Designing an antibody against a HicB-like antitoxin domain

The binder covers a surface of strands and loops, with a neighbouring helix, on a HicB-like antitoxin domain-containing protein from Microvirga aerophila. All structures and outcomes here come from a predictive model, and none has been tested experimentally.

Target sequence: METIRLIVEKITLGEETAARVWSPDCSGLGIIAKSHEEAVTLANRAVADLRKSRGQDRPYETVVLRSTSDLSRRRRPGPQPLHR

Starting antibody Fv: VH: QVQLVQSGAEVKKPGSSVKVSCKASGYTFTSYDIHWVRQAPGQGLEWMGVIMPLYDFADYNQRFKGRVTITADESTSTAYMELSSLRSEDTAVYYCARLDLRSFAFDYWGQGTLVTVSS VL: DIVMTQTPLSLSVTPGQPASISCRSSRSPHQYSGFTLLHWYLQKPGQSPQLLIYKVSNRYIGVPDRFSGSGSGTDFTLKISRVEAEDVGVYYCSQQDPFSSTFGQGTKLEIK

Computed backbone of the complex, before any changes:
Amino acid sequence: METIRLIVEKITLGEETAARVWSPDCSGLGIIAKSHEEAVTLANRAVADLRKSRGQDRPYETVVLRSTSDLSRRRRPGPQPLHR
Amino acid sequence: QVQLVQSGAEVKKPGSSVKVSCKASGYTFTSYDIHWVRQAPGQGLEWMGVIMPLYDFADYNQRFKGRVTITADESTSTAYMELSSLRSEDTAVYYCARLDLRSFAFDYWGQGTLVTVSS
Amino acid sequence: DIVMTQTPLSLSVTPGQPASISCRSSRSPHQYSGFTLLHWYLQKPGQSPQLLIYKVSNRYIGVPDRFSGSGSGTDFTLKISRVEAEDVGVYYCSQQDPFSSTFGQGTKLEIK
């Protein structure tokens, strides 16, 4: 079972509150939406689409994590390879 | 005033690597993402990758197949782009650009760094 | 893969005349975003690109009001109501897919 971490960050886009999603476990994933719920919904769809387009059909789950100061100060292990 | 100042032009041989720096000033470095975009002579713009300095997280255009590494040094407010296994088609001007999180557009660009790859 | 197609690729305009540049995207900017992150940049000769229009129709600070952007779906347009000599350069549309960018081929604007 592969785990895909979805990191959800609150941001301000113009004068609007928004949510940004990225993943250290899914290269090329990027979402911006008006709410946390919408951002997670779009992110789960995008992960599925990216994995399908890459022929990645092994079972996986997504885990939603909120951005924190501790998380923001840690480097993930190396950049993820995009393709071979 | 916001500035992105890049390192100087370089002449490289095929098979070698180049590392271009981008020193940011006039804003809080960790509050913005830094992107790298290149432009071959007489050609358009090609996105290479991004770093989010706050998270020390980078992601890349798949076309470079792991030849590019983007890093940041918060203590010097400097981003770096390293391109390895250089080929003649990597001859280009390399730009860093700041992504404004309010517009999600590149509001400030570095002056560009010409990298010439010749045998 | 996203493809951004600009038309025309080149235009030559008499000073004071209008200009219009089309940008067509192979994928809607809205697919993975609640926002339309379609932008326009100008690269003047010998210079770095500069932001003109962000999010379809918003002029960046300091950009003259003779520049306007419009569009929706996959079709977008940049208009210059009266071209001036300082407008010479290459115009790029781009789609920001929050973390990655795709640029059009560019449209070179020259003065007759």

H: and L: mark the antibody's heavy and light chains, numbered sequentially rather than by an antibody scheme. Residues without a prefix belong to the target. Each variant is compared with the parent sequence, the best design so far.

What does L:S100->T do? This CDR-L3 serine has no lasting contact with the target. Predicted affinity is essentially unchanged, and the mutation is dropped. Threonine makes no lasting contact either, so its extra methyl group probably has nothing to engage.

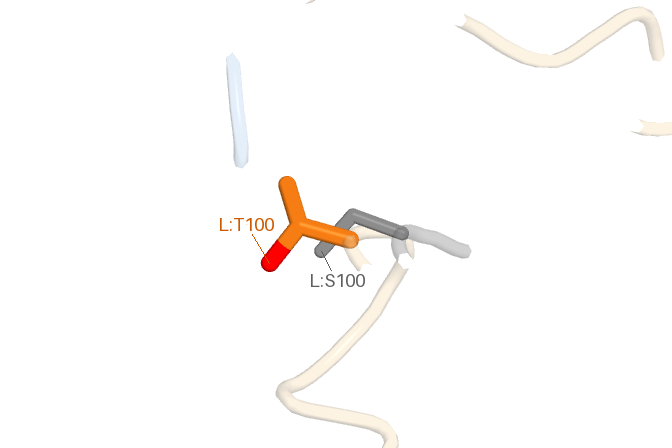
Close-up of L:S100->T, with the old side chain gray and the new one orange; target residues, blue in these views, are too distant to appear here. Each close-up shows one of several predicted models, with close polar atoms joined by dashes; some don't hold up in repeat predictions, and the text doesn't count them.

How does H:R102->A/L:F35->E fare? H:R102 in CDR-H3 forms a backbone hydrogen bond with G14, while L:F35 in CDR-L1 lies against L13, A18, I32, A33 and K34. The variant is predicted to bind more weakly and is discarded. The antibody moves, alanine only grazes L13, and glutamate loses the ring's contacts. A charge probably suits this largely hydrophobic patch poorly, though either mutation could contribute.

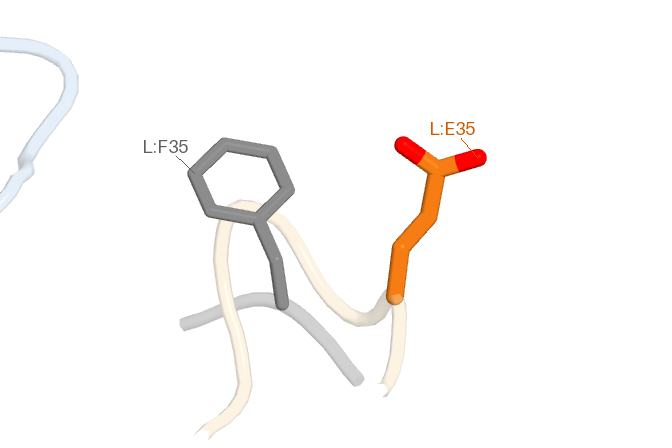
L:F35->E, with the old binder overlaid on the new pose and no target residue near enough to show.

What about H:Y55->L/L:P98->L? H:Y55 in CDR-H2 hydrogen-bonds to E9 and S67 and touches W22 and S72; L:P98 in CDR-L3 rests against G30, I31 and I32. Predicted affinity is far lower, so the parent sequence stays. In an altered pose, H:L55 keeps only W22 and L:L98 meets R20 instead. Losing both the tyrosine's hydroxyl and the proline's compact fit may explain the drop.

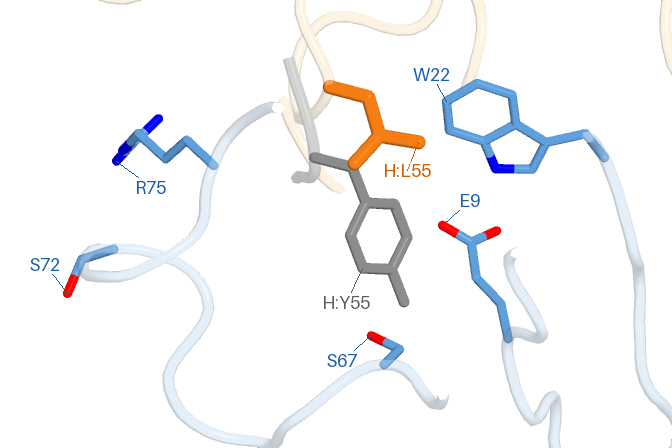
H:Y55->L with target residues E9, W22, S67, S72 and R75.

What follows from H:F104->E/L:G34->L? H:F104 in CDR-H3 contacts I11, L13, R20 and I32, and L:G34 in CDR-L1 bonds backbone to backbone with I32. The pair is predicted to diminish binding sharply and is rejected. The antibody repositions. Leucine keeps the backbone bond and adds A33, K34 and E38, but glutamate retains only I32 and forms no salt bridge with R20. Replacing a ring with a charge among hydrophobic residues is the likelier cost.

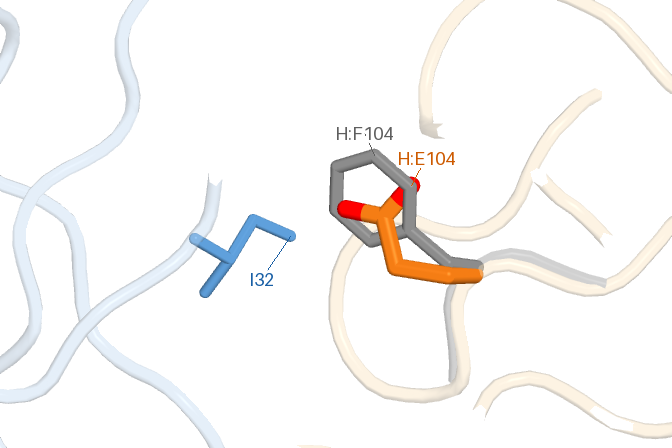
H:F104->E beside target I32, with the old binder overlaid on the new pose.

And H:F104->Y/L:G34->S? These replace the same ring beside R20 and the same glycine bonded to I32. The variant is predicted to bind more tightly and becomes the parent sequence. Tyrosine keeps L13, R20 and I32, loses I11 and hydrogen-bonds to R20; serine preserves the backbone bond and reaches K34. Both add a hydroxyl with little bulk, and either may be responsible.

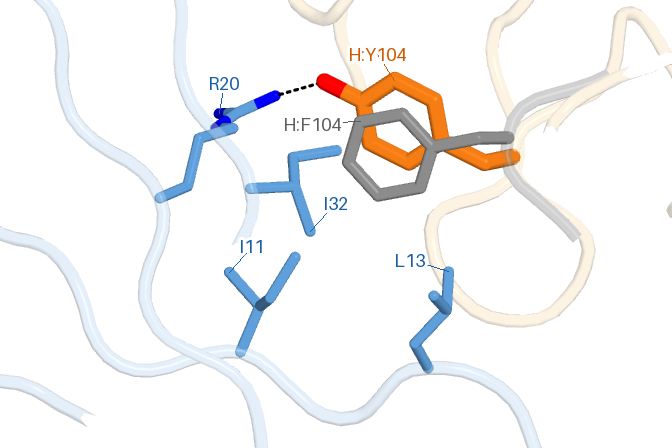
H:F104->Y among target residues I11, L13, R20 and I32.

What happens with H:L101->F/H:Y104->W? In CDR-H3, H:L101 only skims I11, T12, L13 and R20, while H:Y104 contacts L13 and I32 and hydrogen-bonds to R20. Predicted affinity decreases, and neither is kept. Phenylalanine meets I11 and R20, but tryptophan loses L13 and the hydrogen bond, and H:R102 releases G14 as the pose changes. Two larger rings may crowd the loop.

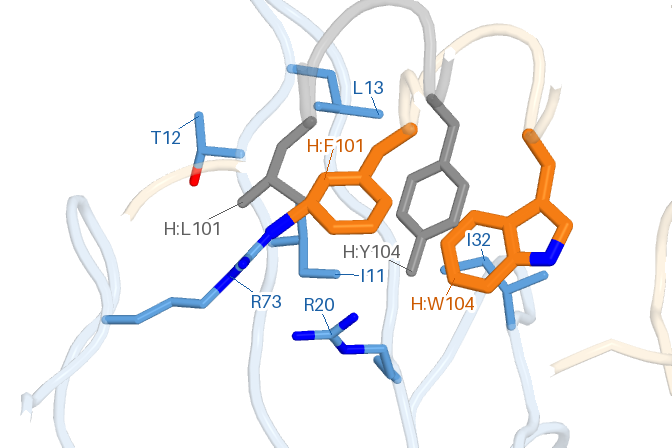
H:L101->F/H:Y104->W with target residues I11, T12, L13, R20, I32 and R73.

Where does H:D33->E/H:S103->F lead? H:D33 in CDR-H1 forms a salt bridge with R20, and H:S103 in CDR-H3 brushes L13. The variant scores level with the parent sequence, which stays. Glutamate preserves the bridge and phenylalanine still only brushes L13, suggesting that either acid can serve and the ring adds little.

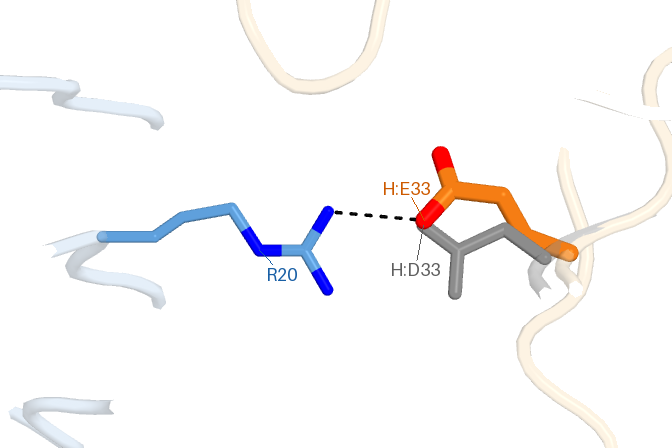
H:D33->E beside target R20.

How about H:D59->S/L:F99->D? H:D59 in CDR-H2 hydrogen-bonds to S27 and the G28 backbone; L:F99 in CDR-L3 lies against R20, W22 and G30. Predicted affinity is lower, and the pair is set aside. The antibody settles differently, with serine losing S27 and L:D99 leaving the ring's partners for G28, L50 and a salt bridge with R54. That bridge apparently cannot offset the losses.

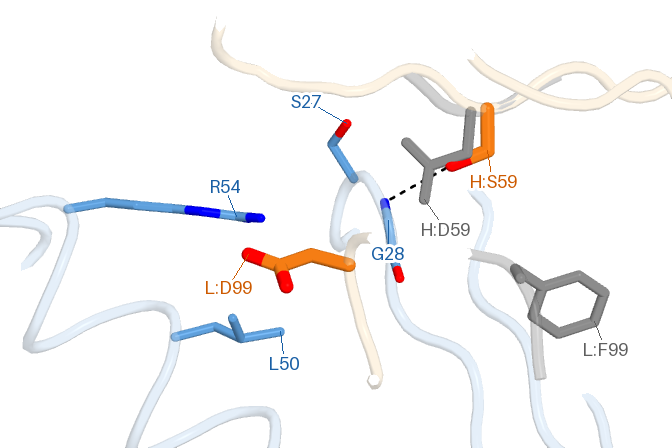
H:D59->S/L:F99->D with target S27, G28, L50 and R54, the old binder overlaid on the new pose.

What comes of L:Y60->F/L:F99->T? L:Y60 in CDR-L2 makes no consistent target contact, while L:F99 still touches R20, W22 and G30. The pair is predicted to boost binding, and both mutations are carried forward. L:F60 remains uninvolved, but threonine nestles against L29 and hydrogen-bonds to the G28 and L29 backbone, while H:M52 and L:P98 gain R20. Threonine's fit to this exposed backbone is the likelier cause, though it is not tested alone.

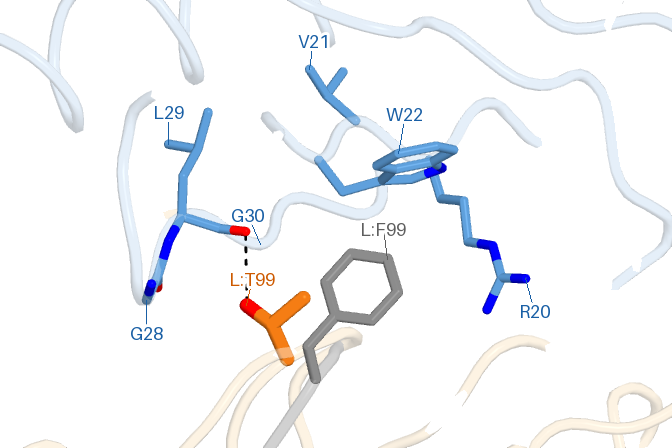
L:F99->T with target residues R20, V21, W22, G28, L29 and G30.

What is the effect of L:D97->S? This CDR-L3 aspartate only grazes G30. Predicted affinity increases, making this the new parent sequence. Serine's contact is just as faint, although L:L37 now reaches I32. The direct contacts do not explain the gain; removing a charge near the interface may help.

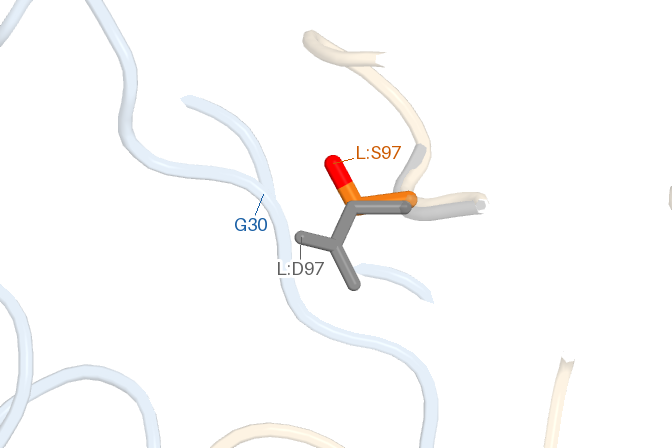
L:D97->S near target G30.

How does H:D56->G/L:Y32->F compare? H:D56 in CDR-H2 has no stable contact in this parent sequence, while L:Y32 in CDR-L1 touches I31 and A46 and hydrogen-bonds to D49. Predicted binding is about the same, and neither is adopted. Glycine stays out of contact, and phenylalanine loses the D49 bond and only skims G30, I31 and I32. That bond may be dispensable, unless the glycine compensates.

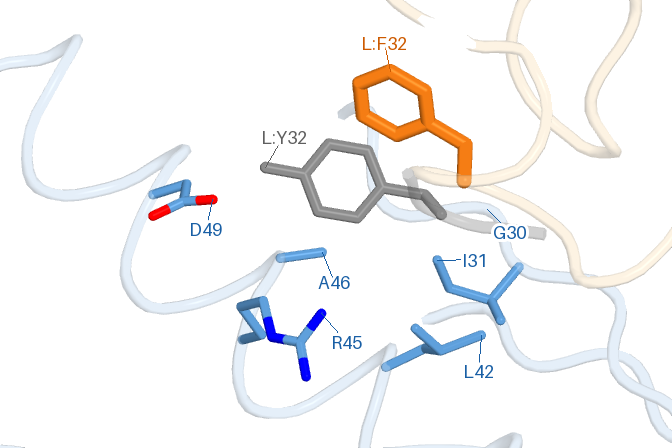
L:Y32->F with target residues G30, I31, L42, R45, A46 and D49.

And H:S31->E/H:R102->L? H:S31 in CDR-H1 lacks a regular partner, and H:R102 holds G14 through its backbone. Predicted affinity holds steady, so the parent sequence remains. Glutamate reaches R74, and leucine keeps the G14 bond, which needs no arginine side chain.

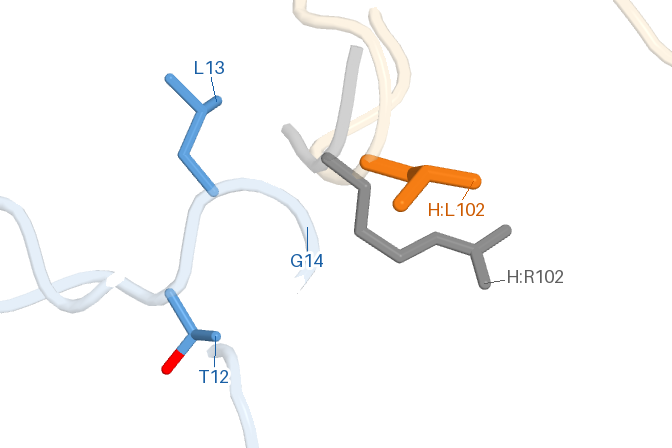
H:R102->L with target residues T12, L13 and G14.

What does H:Y104->P/L:T99->S bring? H:Y104 contacts L13 and I32 and bonds to R20; L:T99 hydrogen-bonds along the backbone of G28, L29 and G30. The variant scores below the parent sequence and is dropped. Proline retains only I32, and serine only the L29 bond. The lost ring may matter, as may the methyl group that could orient threonine's hydroxyl.

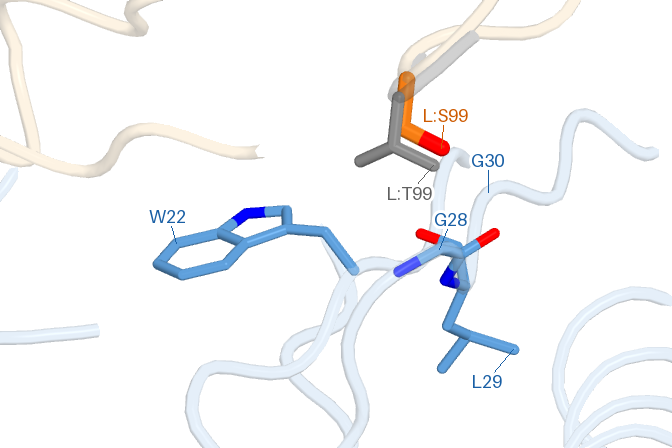
L:T99->S with target residues W22, G28, L29 and G30.

What about H:S31->L/H:D59->V? H:S31 has no settled contact, whereas H:D59 bonds to S27 and the G28 backbone. The variant is predicted to bind more weakly and is not kept. Leucine finds no partner, and valine merely brushes G28. As with serine here earlier, the lost S27 bond is a plausible cause.

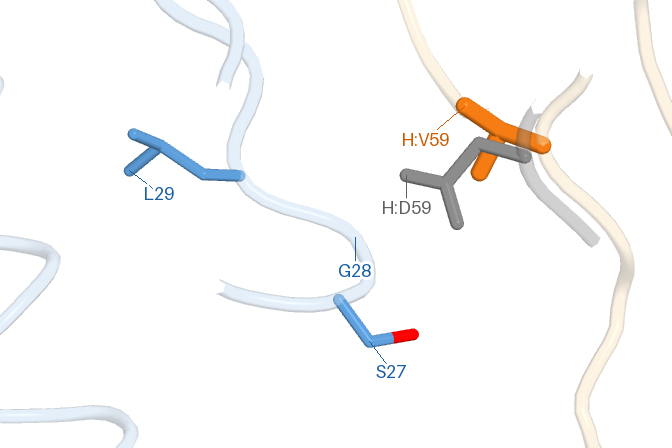
H:D59->V with target residues S27, G28 and L29.

How does H:S31->D/L:P98->F fare? H:S31 again lacks a partner, while L:P98 sits against R20, G30 and I31. Predicted affinity decreases, leaving the parent sequence in place. Aspartate makes no stable contact. Phenylalanine trades I31 for V21 and W22, and L:T99 loses its bonds to G28 and L29, suggesting that the larger ring disturbs its neighbour.

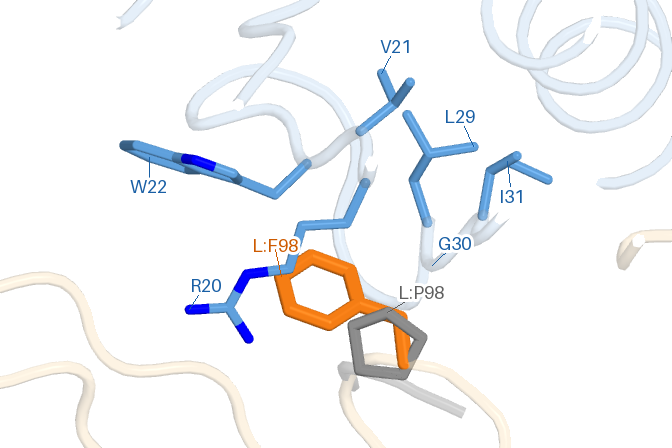
L:P98->F with target residues R20, V21, W22, L29, G30 and I31.

What happens with H:S31->D/H:R102->N? The serine is still unengaged, and the arginine still bonds to G14 through its backbone. The variant scores on a par with the parent sequence and is not adopted. Aspartate again finds no partner, and asparagine preserves the G14 bond. Since H:S31->D appears tolerated here, L:P98->F probably caused the previous decline.

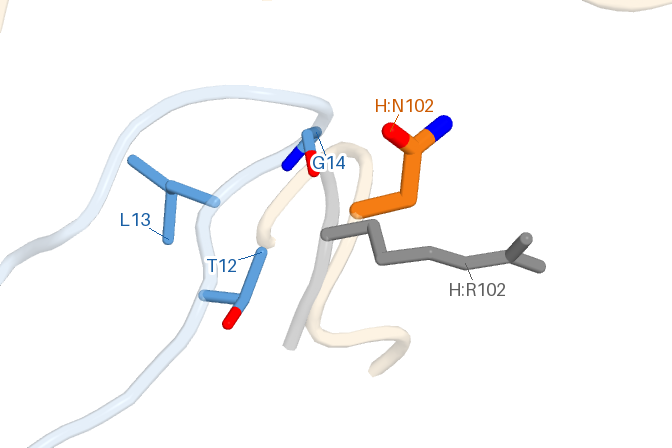
H:R102->N with target residues T12, L13 and G14.

The best design carries H:F104->Y/L:G34->S/L:Y60->F/L:D97->S/L:F99->T. It is predicted to bind far more tightly than the starting antibody, with a confidently modelled interface.

Final sequence: VH: QVQLVQSGAEVKKPGSSVKVSCKASGYTFTSYDIHWVRQAPGQGLEWMGVIMPLYDFADYNQRFKGRVTITADESTSTAYMELSSLRSEDTAVYYCARLDLRSYAFDYWGQGTLVTVSS VL: DIVMTQTPLSLSVTPGQPASISCRSSRSPHQYSSFTLLHWYLQKPGQSPQLLIYKVSNRFIGVPDRFSGSGSGTDFTLKISRVEAEDVGVYYCSQQSPTSSTFGQGTKLEIK

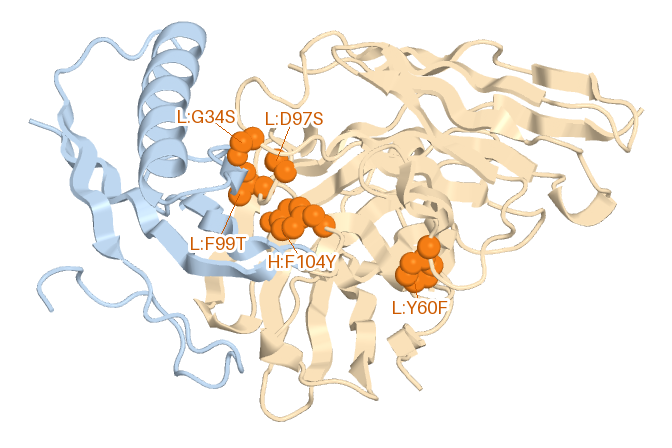
The final complex, with the target pale blue, the binder pale orange and side chains that differ from the start as orange spheres.

What does this target want from a binder? The predictions favor aromatic rings on the hydrophobic surface around L13 and I32: phenylalanine at L:35 and tyrosine at H:104, whose hydroxyl reaches R20. They also favor an acid at H:33 for R20, tyrosine at H:55 for E9, W22 and S67, and aspartate at H:59 for S27 and G28. Small side chains suit the stretch from G28 to K34: serine at L:34 and L:97, proline at L:98 and threonine at L:99. H:102 tolerates leucine or asparagine, which keep its backbone bond to G14.

The predictions argue against acids at L:35, L:99 and H:104, extra bulk at L:98, enlarging H:101 and H:104 together, and removing hydrogen-bonding groups at H:55 or H:59. Most of these preferences rest on paired mutations, so each position's share remains an inference.